# Designing an antibody against proteasome assembly chaperone 4

Our target is proteasome assembly chaperone 4 from Daphnia, possibly just one domain of it. The site is a mostly helical surface, bordered by loops and strands, that mixes charged and hydrophobic side chains.

Target sequence: MSPIGIHQFSGKVLDKNVCFQALKLTDQLLLWIGMESDPSFKDFAVAMSTPYEKSPTTVKMLGDPSSLTSSTLASRLSKRCKKPVFVSFNISETNQELFTKIEERLLEEIMISPELF

Starting antibody Fv: VH: QVQLLESGGKLVKPGGSLRLSCAASGFTYTVLKMIWIRQAPGKGLEWISYIHYSTGRKIYADSLMGRFTISRDNAKNSLYLQMNSLRTEDTAVYYCARLPVDYDSPSDKYLFSYHWGQGTLVTVSS VL: DIVMTQSPLSLPVTPGEPASISCRSSQSLLGFLGYNLLEWYLQKPGQSPQLLIYLASNRASGVPDRFSGSGSGTDFTLKISRVEAEDAGVYYCMQRASRYYTFGGGTKVEIK

Predicted complex (target, then binder):
């Protein structure tokens, strides 16, 4: 019986080796994104969708209030899956292009191995 | 174009062992899943096992009871299935398959494209 | 394991007529991203299976538009609007919603 699923994977995204840690819980997903060389937990947000609203409710729990990477990704994922999604995004040199490509790599993994999320 | 060719199927006595190979050619995506599926004569399709390319994660159908082992050799772009303690009910055509993600179309970025081999026959009989 | 039940088991069809194949699952096939993780395959005599439909309703590359998939959750349908001789074979549904992939028992389509 393995109610907790752990899926660790990595990919090269715009010359960076980006690491992903996905923790599958019963009705939730926790996702850490960072660099192996800097395994920190500096930014953290949660989002939850309800059937009554178009946009998920999002709470920033840790990190620079002006940084929207964790909040944005959590909101987008929670809207799709209708479950609470926790995101800790810990890549310091993130621009829009890199963020978009990281999200694309994540979605690619989910489409390849949907049973692990 | 990915091409898959299974080999190694032959007649084996019960209790024996056999290793199947699946050679792949063509360009590959960075994230692939490789799968073994079998089909007993006159029966339907049965999934056996898969291996995740980047992590090496392996999952087996419970019916195999630890008798089969999936592996790969990335340098040779090959997939293997080691079958031990063979039984007559293991008689089947064995297929390998790959599940690539196609990046070629901007509008269909996550289009799944499955590639199946032609199969190799394993016969387990005294 | 998720049990996949197909009906009918055999479907004789006159060329040019429509055909409909049902697939039901013992559990919902909705995945994390809200897609139904259900695929349809055709295995022609003597050939490997070929993918027709992925994510319940999307036609694979090169599949004619006479093939369509529909359904959600646990109840899925493959339709052929006008059956042609080349469509003969065994149709399978398959789920990838759980870690143990399973196939339906197959529906044999025969052209009369």
């Amino acid at each position: 019986m393995s109610p907790i699923g752990i899926h660790q994977f990595s990919g090269k995204v715009l010359d960076k080796n980006v690491c992903f840690q996905a923790l599958k819980l019963t009705d939730q997903l926790l996702l850490w994104i960072g660099m192996e060389s800097d395994p920190s937990f500096k930014d953290f947000a949660v989002a939850m969708s309800t059937p009554y609203e178009k946009s998920p409710t999002t709470v920033k729990m840790l990190g620079d209030p002006s940084s929207l990477t964790s909040s944005t990704l959590a909101s987008r994922l929670s809207k799709r899956c209708k479950k609470p999604v926790f995101v800790s995004f810990n890549i310091s040199e993130t621009n829009q292009e890199l963020f978009t490509k990281i999200e694309e790599r994540l979605l690619e993994e989910i489409m390849i191995s949907p049973e692990l999320f | 174009q990915v091409q898959l060719l299974e080999s190694g199927g032959k007649l084996v006595k019960p209790g024996g062992s056999l290793r199947l190979s699946c050679a792949a050619s063509g360009f590959t995506y960075t994230v692939l899943k490789m799968i073994w599926i079998r089909q007993a004569p006159g029966k339907g399709l049965e999934w056996i096992s898969y291996i995740h390319y980047s992590t090496g994660r392996k999952i087996y159908a419970d019916s195999l009871m630890g008798r089969f082992t999936i592996s790969r050799d990335n340098a040779k772009n090959s997939l293997y299935l080691q079958m031990n303690s063979l039984r007559t009910e293991d008689t089947a055509v064995y297929y390998c398959a790959r599940l690539p993600v196609d990046y070629d179309s901007p509008s269909d970025k996550y289009l799944f494209s499955y590639h199946w081999g032609q199969g190799t026959l394993v016969t387990v009989s005294s | 394991d998720i049990v996949m039940t197909q009906s009918p088991l055999s479907l004789p069809v006159t060329p040019g007529e429509p055909a409909s194949i049902s697939c039901r699952s013992s559990q919902s096939l909705l995945g994390f991203l809200g897609y139904n993780l259900l695929e349809w395959y055709l295995q022609k005599p003597g050939q490997s299976p070929q993918l027709l439909i992925y994510l319940a309703s999307n036609r694979a590359s090169g599949v004619p538009d006479r093939f369509s998939g529909s359904g959600s959750g646990t109840d899925f349908t493959l339709k052929i609007s006008r059956v042609e001789a080349e469509d003969a074979g065994v149709y399978y549904c398959m789920q990838r919603a759980s870690r143990y992939y399973t196939f339906g028992g197959g529906t044999k389509v025969e052209i009369k």

The prefixes H: and L: mark the binder's heavy and light chains, each numbered sequentially, and target residues carry no prefix. Every structure and binding effect here is computed rather than measured, and may be mistaken.

Each step mutates the template, meaning the best design so far. We begin with an antibody that the modelling cannot place confidently on the target.

## Step 1: L:Phe32→Leu and L:Leu33→Pro

Before we order this pair of CDR-L1 mutations, do they hurt binding?

Result: Yes, predicted binding suffers. One mutation removes an aromatic ring and the other constrains the backbone, but neither design has a reliable pose, so contacts cannot explain the decline. We keep the starting template.

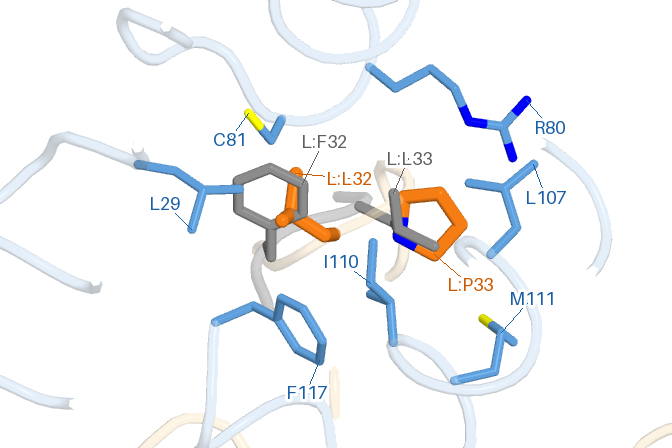
L:Phe32→Leu and L:Leu33→Pro near Leu29, Cys81, Ile110 and Phe117, with old side chains gray, new ones orange and target residues blue. Only one of the repeated predictions is pictured each time, with dashes for its possible hydrogen bonds; the description keeps to bonds found in a majority of the models.

## Step 2: H:Asp102→Arg

Does reversing this charge in CDR-H3 leave binding unchanged?

Result: No, predicted binding rises sharply, and this becomes the template. The antibody now has a credible pose, although the arginine itself only grazes Glu108. So light a contact hardly explains the gain. Perhaps the aspartate is repelled by Glu104 and Glu108, and a positive charge lets the loop settle against them.

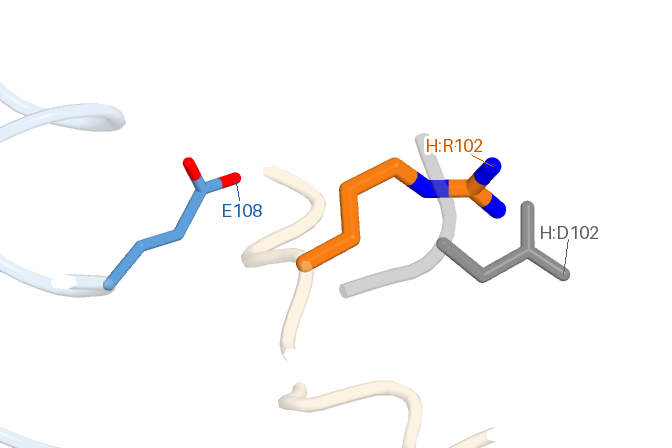
H:Asp102→Arg beside Glu108, with the earlier binder overlaid on the new pose.

## Step 3: H:Val101→Gln

After this mutation at the neighboring position, does binding go down?

Result: Yes, it is predicted to fall steeply. Valine packs against Met111 and Ile112, whereas glutamine only brushes Ile112. The pose shifts, H:Val31 leaves Arg105 and Glu108, and H:Lys33 replaces H:Arg57 in the salt bridge to Glu115. A longer, polar side chain seems a poor match for this hydrophobic patch, and the template stands.

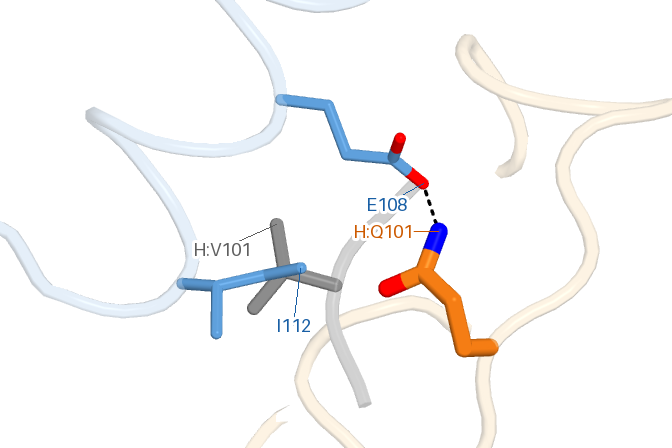
H:Val101→Gln with Glu108 and Ile112, the earlier binder overlaid on the new pose.

## Step 4: H:Tyr103→Phe

Tell me, does removing a single hydroxyl from CDR-H3 hurt binding?

Result: Yes, predicted binding suffers badly, so tyrosine stays. It hydrogen-bonds to Arg80, packs against Arg80, Glu104, Leu107 and Glu108, and makes a backbone hydrogen bond to Glu108. Phenylalanine merely skims the two glutamates. The hydroxyl probably anchors the ring, which would explain why so much packing disappears with it.

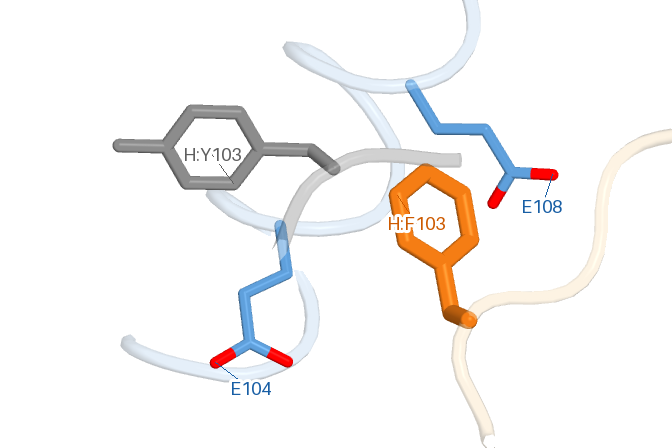
H:Tyr103→Phe with Glu104 and Glu108, the earlier binder overlaid on the new pose.

## Step 5: H:Lys33→Ser

Is binding unchanged when we shorten this CDR-H1 side chain?

Result: No, predicted binding drops a long way, and we keep lysine. It lies against Ile112 and hydrogen-bonds to that residue's backbone. Serine instead bonds to and packs against Glu108, in a shifted pose that costs H:Arg57 its salt bridge and H:Val31 part of its packing. A new hydrogen bond need not repay what is lost elsewhere.

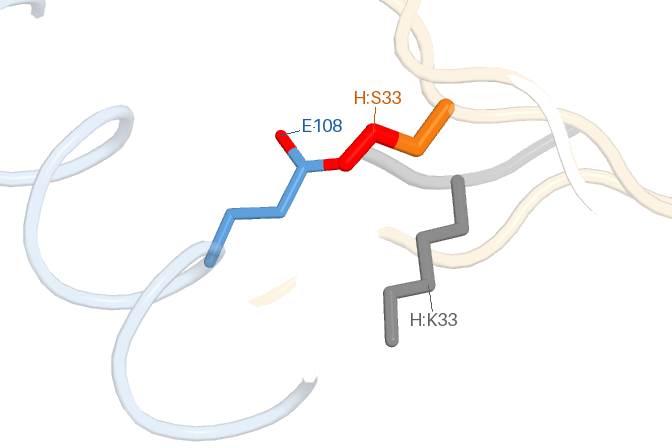
H:Lys33→Ser beside Glu108, the earlier binder overlaid on the new pose.

## Step 6: H:Asp104→Met

If we make this CDR-H3 position hydrophobic, does binding go down?

Result: Yes, the predicted loss is large, and the template is retained. Aspartate has only a glancing contact with the target's Glu104, yet with methionine the antibody can no longer be placed reliably. The contacts do not account for this, though aspartate may help shape the loop.

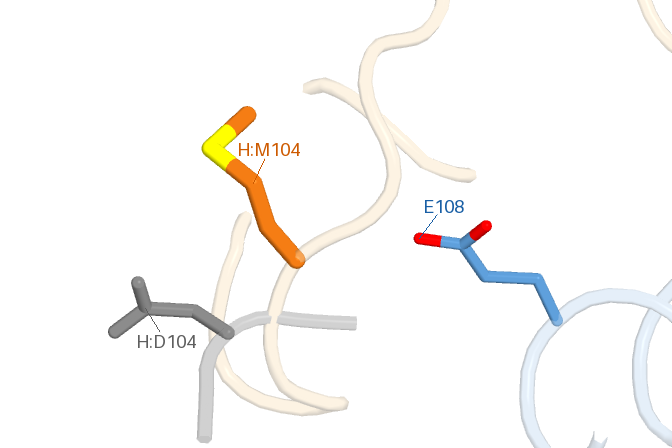
H:Asp104→Met near Glu108, the variant overlaid on the template's pose.

## Step 7: H:Tyr103→His

Before we order a smaller, polar ring here, will it hurt binding?

Result: Yes, predicted binding is much weaker, and the mutation is dropped. Histidine keeps none of tyrosine's contacts and forms no stable ones of its own, while H:Val31 loses Arg105 and Glu108. Histidine can hydrogen-bond, but it may lack the reach or geometry to engage Arg80.

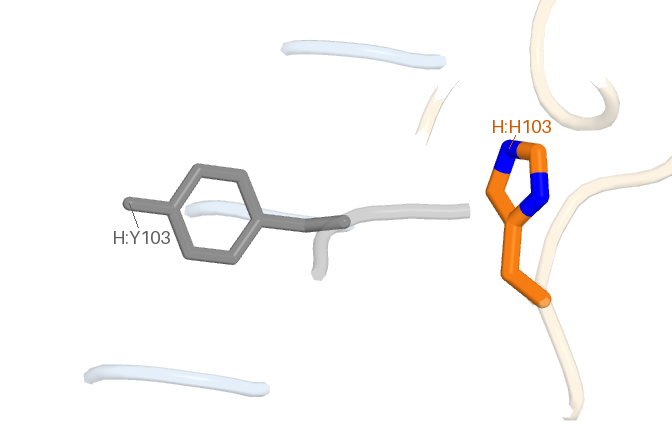
H:Tyr103→His, overlaid on the new pose, with no target residue near enough to draw.

## Step 8: H:Tyr103→Ser and H:Ser105→Arg

Do these two CDR-H3 mutations leave binding where it is?

Result: No, predicted binding falls heavily, so neither is kept. H:Ser105 packs against Glu104 and hydrogen-bonds to it through both side chain and backbone. After the change, neither position holds a lasting target contact, even though arginine might pair with a glutamate. Because other replacements of the tyrosine are damaging alone, we cannot judge the arginine separately.

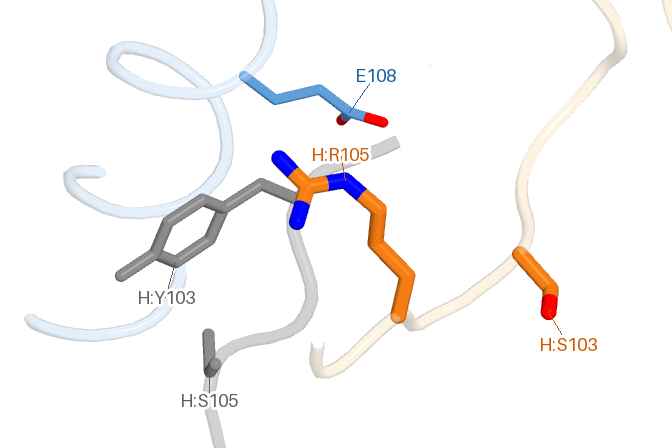
H:Tyr103→Ser and H:Ser105→Arg near Glu108, the earlier binder overlaid on the new pose.

## Step 9: H:Lys33→Leu and L:Gly34→Arg

With one mutation in CDR-H1 and one in CDR-L1, does binding go down?

Result: No, predicted binding goes up instead, and both enter the template. Leucine gives up lysine's hydrogen bond and only lightly touches Ile112. Where glycine has no stable contact, arginine packs against Cys81 and Lys82, and nearby L:Leu37 gains Met111. The wider light-chain footprint is a plausible explanation, but neither mutation is tested alone, so the credit belongs to the pair.

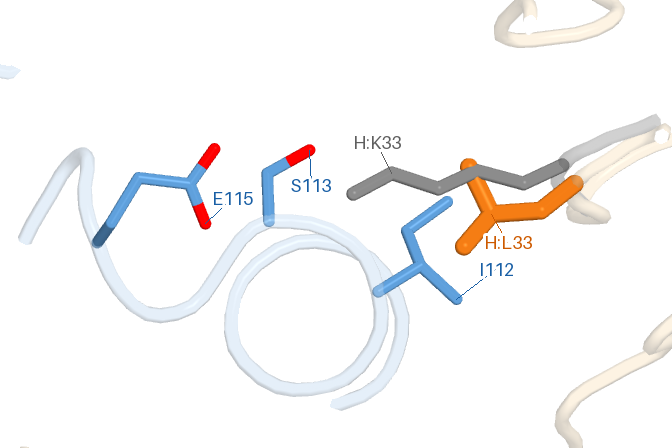
H:Lys33→Leu with Ile112, Ser113 and Glu115.

## Step 10: H:Tyr110→Phe

Tell me, does taking the hydroxyl off this other CDR-H3 tyrosine hurt binding?

Result: No, the predicted effect is essentially neutral, and the template stays. The hydrogen bond to the Leu107 backbone goes, but the ring still packs against Leu107 and Met111. Elsewhere, L:Phe32 and L:Leu33 gain packing while H:His52 and L:Leu37 lose some. Here the ring appears to matter more than the hydroxyl.

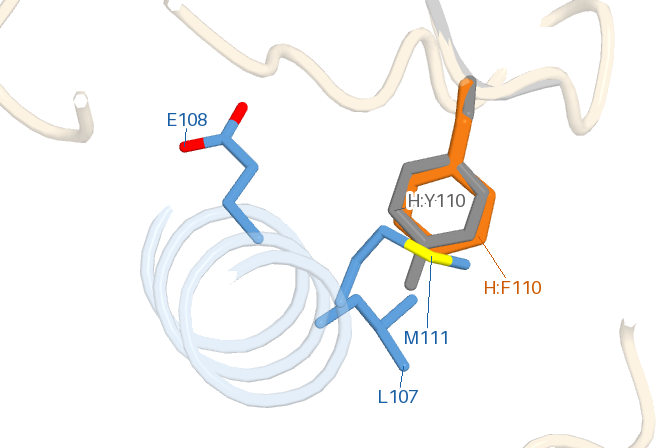
H:Tyr110→Phe with Leu107, Glu108 and Met111.

## Step 11: H:Tyr103→Phe

On the current template, does this mutation leave binding unchanged?

Result: No, predicted binding again drops sharply, and tyrosine remains. Its bonds to Arg80 and Glu108 vanish along with its packing, leaving phenylalanine without a steady partner. The pose moves, and H:Val31 loses Arg105, Glu108 and Ile112. The added light-chain contacts apparently cannot replace this anchor.

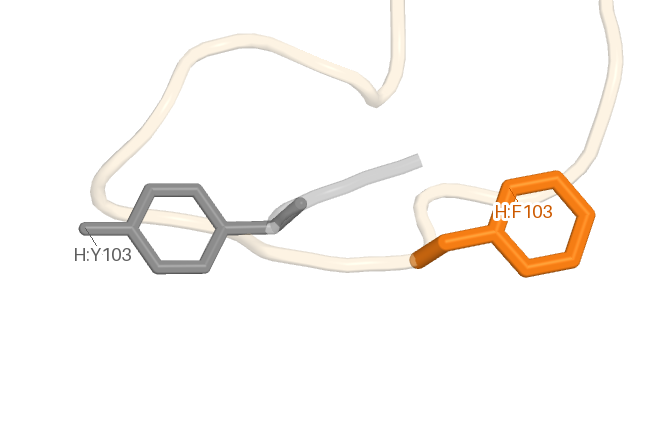
H:Tyr103→Phe, overlaid on the new pose, with no target residue within drawing range.

## Step 12: L:Phe32→Ile

When this CDR-L1 ring becomes a branched side chain, does binding go down?

Result: No, predicted binding stays about level, so the template is unchanged. Phenylalanine rests against Leu29, Cys81 and Phe117, and isoleucine keeps the latter two. This patch seems to accept hydrophobic bulk without requiring a ring.

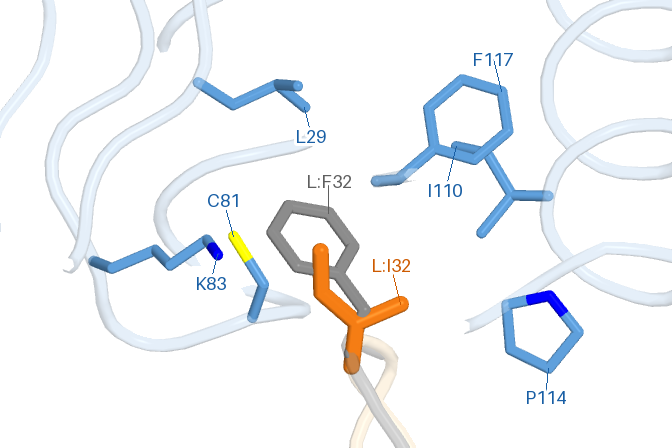
L:Phe32→Ile with Leu29, Cys81, Ile110 and Phe117.

## Step 13: H:Tyr103→Leu

Before we order leucine at this position, does it hurt binding?

Result: Yes, predicted binding suffers greatly, and we pass on it. Leucine packs against Met111 instead of Leu107 and Glu108, and tyrosine's hydrogen bonds are gone. The shifted pose also brings H:Asp104 close to the like-charged Glu104. Hydrophobicity alone does not seem to hold this loop in place.

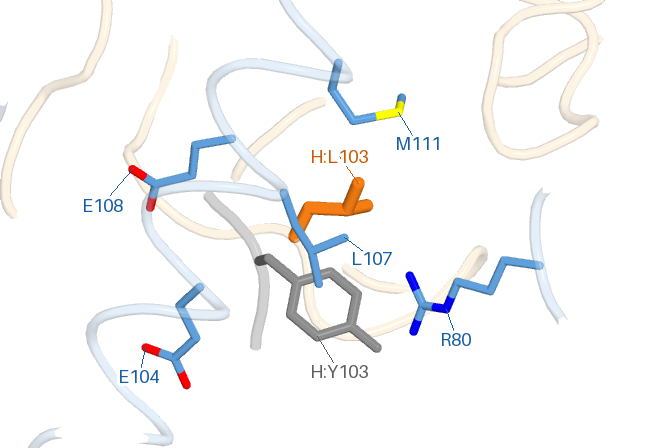
H:Tyr103→Leu with Arg80, Glu104, Leu107, Glu108 and Met111.

## Step 14: H:Tyr110→Phe and L:Gly31→Asp

Does this pairing of CDR-H3 and CDR-L1 mutations leave binding unchanged?

Result: Yes, predicted binding is about the same, and neither is adopted. Phenylalanine again loses the hydrogen bond but keeps Leu107 and Met111. Glycine has no steady contact, and aspartate just brushes Met111 and Pro114, neither of which complements its charge. As phenylalanine alone is neutral, the aspartate probably adds little.

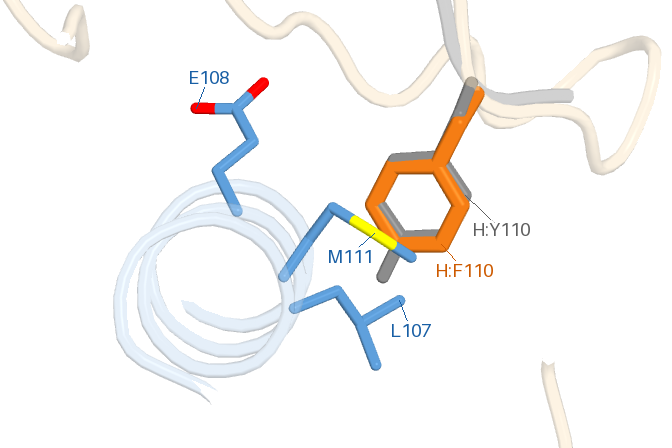
H:Tyr110→Phe among Leu107, Glu108 and Met111.

## Step 15: H:Arg57→Tyr and H:Tyr103→Ile

After these mutations in CDR-H2 and CDR-H3, does binding go down?

Result: Yes, predicted binding falls steeply, and the template stands. Arginine forms a salt bridge with Glu115 and packs against Leu116, while tyrosine ties the loop to Arg80, Leu107 and Glu108. With both replaced, no trustworthy pose remains. Losing the tyrosine could be enough, so the arginine's share is unknown.

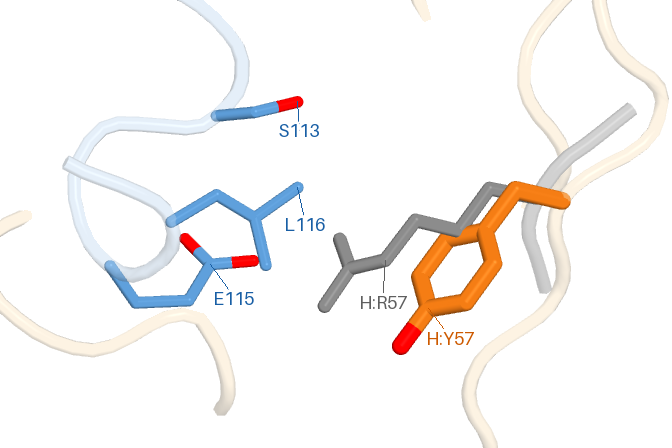
H:Arg57→Tyr with Ser113, Glu115 and Leu116, the variant overlaid on the template's pose.

## The resulting design

The best design is the template from step 9, carrying H:Asp102→Arg, H:Lys33→Leu and L:Gly34→Arg. Its interface is modelled with confidence, and it is predicted to bind far better than the starting antibody.

Final sequence: VH: QVQLLESGGKLVKPGGSLRLSCAASGFTYTVLLMIWIRQAPGKGLEWISYIHYSTGRKIYADSLMGRFTISRDNAKNSLYLQMNSLRTEDTAVYYCARLPVRYDSPSDKYLFSYHWGQGTLVTVSS VL: DIVMTQSPLSLPVTPGEPASISCRSSQSLLGFLRYNLLEWYLQKPGQSPQLLIYLASNRASGVPDRFSGSGSGTDFTLKISRVEAEDAGVYYCMQRASRYYTFGGGTKVEIK

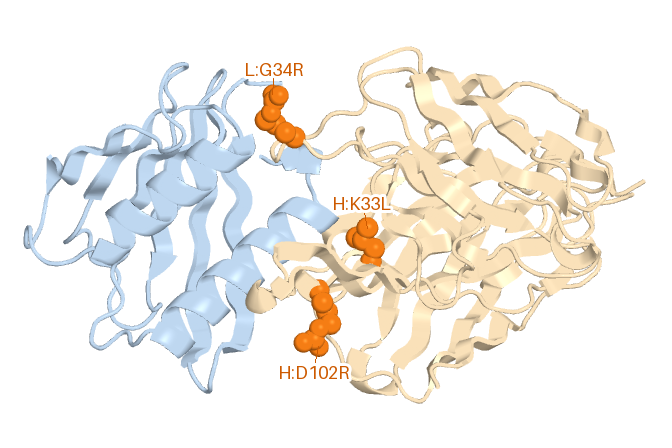
The final complex, with the target pale blue, the binder pale orange and side chains that differ from the start as orange spheres.

## What this target wants from a binder

The predictions favor a CDR-H3 fitted to the helical face from Glu104 to Ile112. Above all they favor H:Tyr103, whose ring lies on Leu107 and Glu108 while its hydroxyl reaches Arg80. They also prefer arginine to aspartate at H:102, a compact hydrophobic residue at H:101 against Met111 and Ile112, and aspartate to methionine at H:104. At H:110, either tyrosine or phenylalanine covers Leu107 and Met111.

Around that core, the model pairs H:Asp108 with Arg80, H:Ser105 with Glu104, H:Tyr29 with Glu108 and H:Arg57 with Glu115, although no step isolates these contacts. The light chain adds packing, with phenylalanine or isoleucine at L:32 against Cys81 and Phe117, and L:Tyr35, L:Leu37 and L:Leu55 around Met111. L:Arg34, beside Cys81 and Lys82, is favored together with H:Leu33.

The predictions argue against replacing H:Tyr103, even with phenylalanine, and against glutamine at H:101 or serine at H:33. They also warn against treating a lightly touching residue as free to change, since both H:102 and H:104 have large predicted effects with very little contact.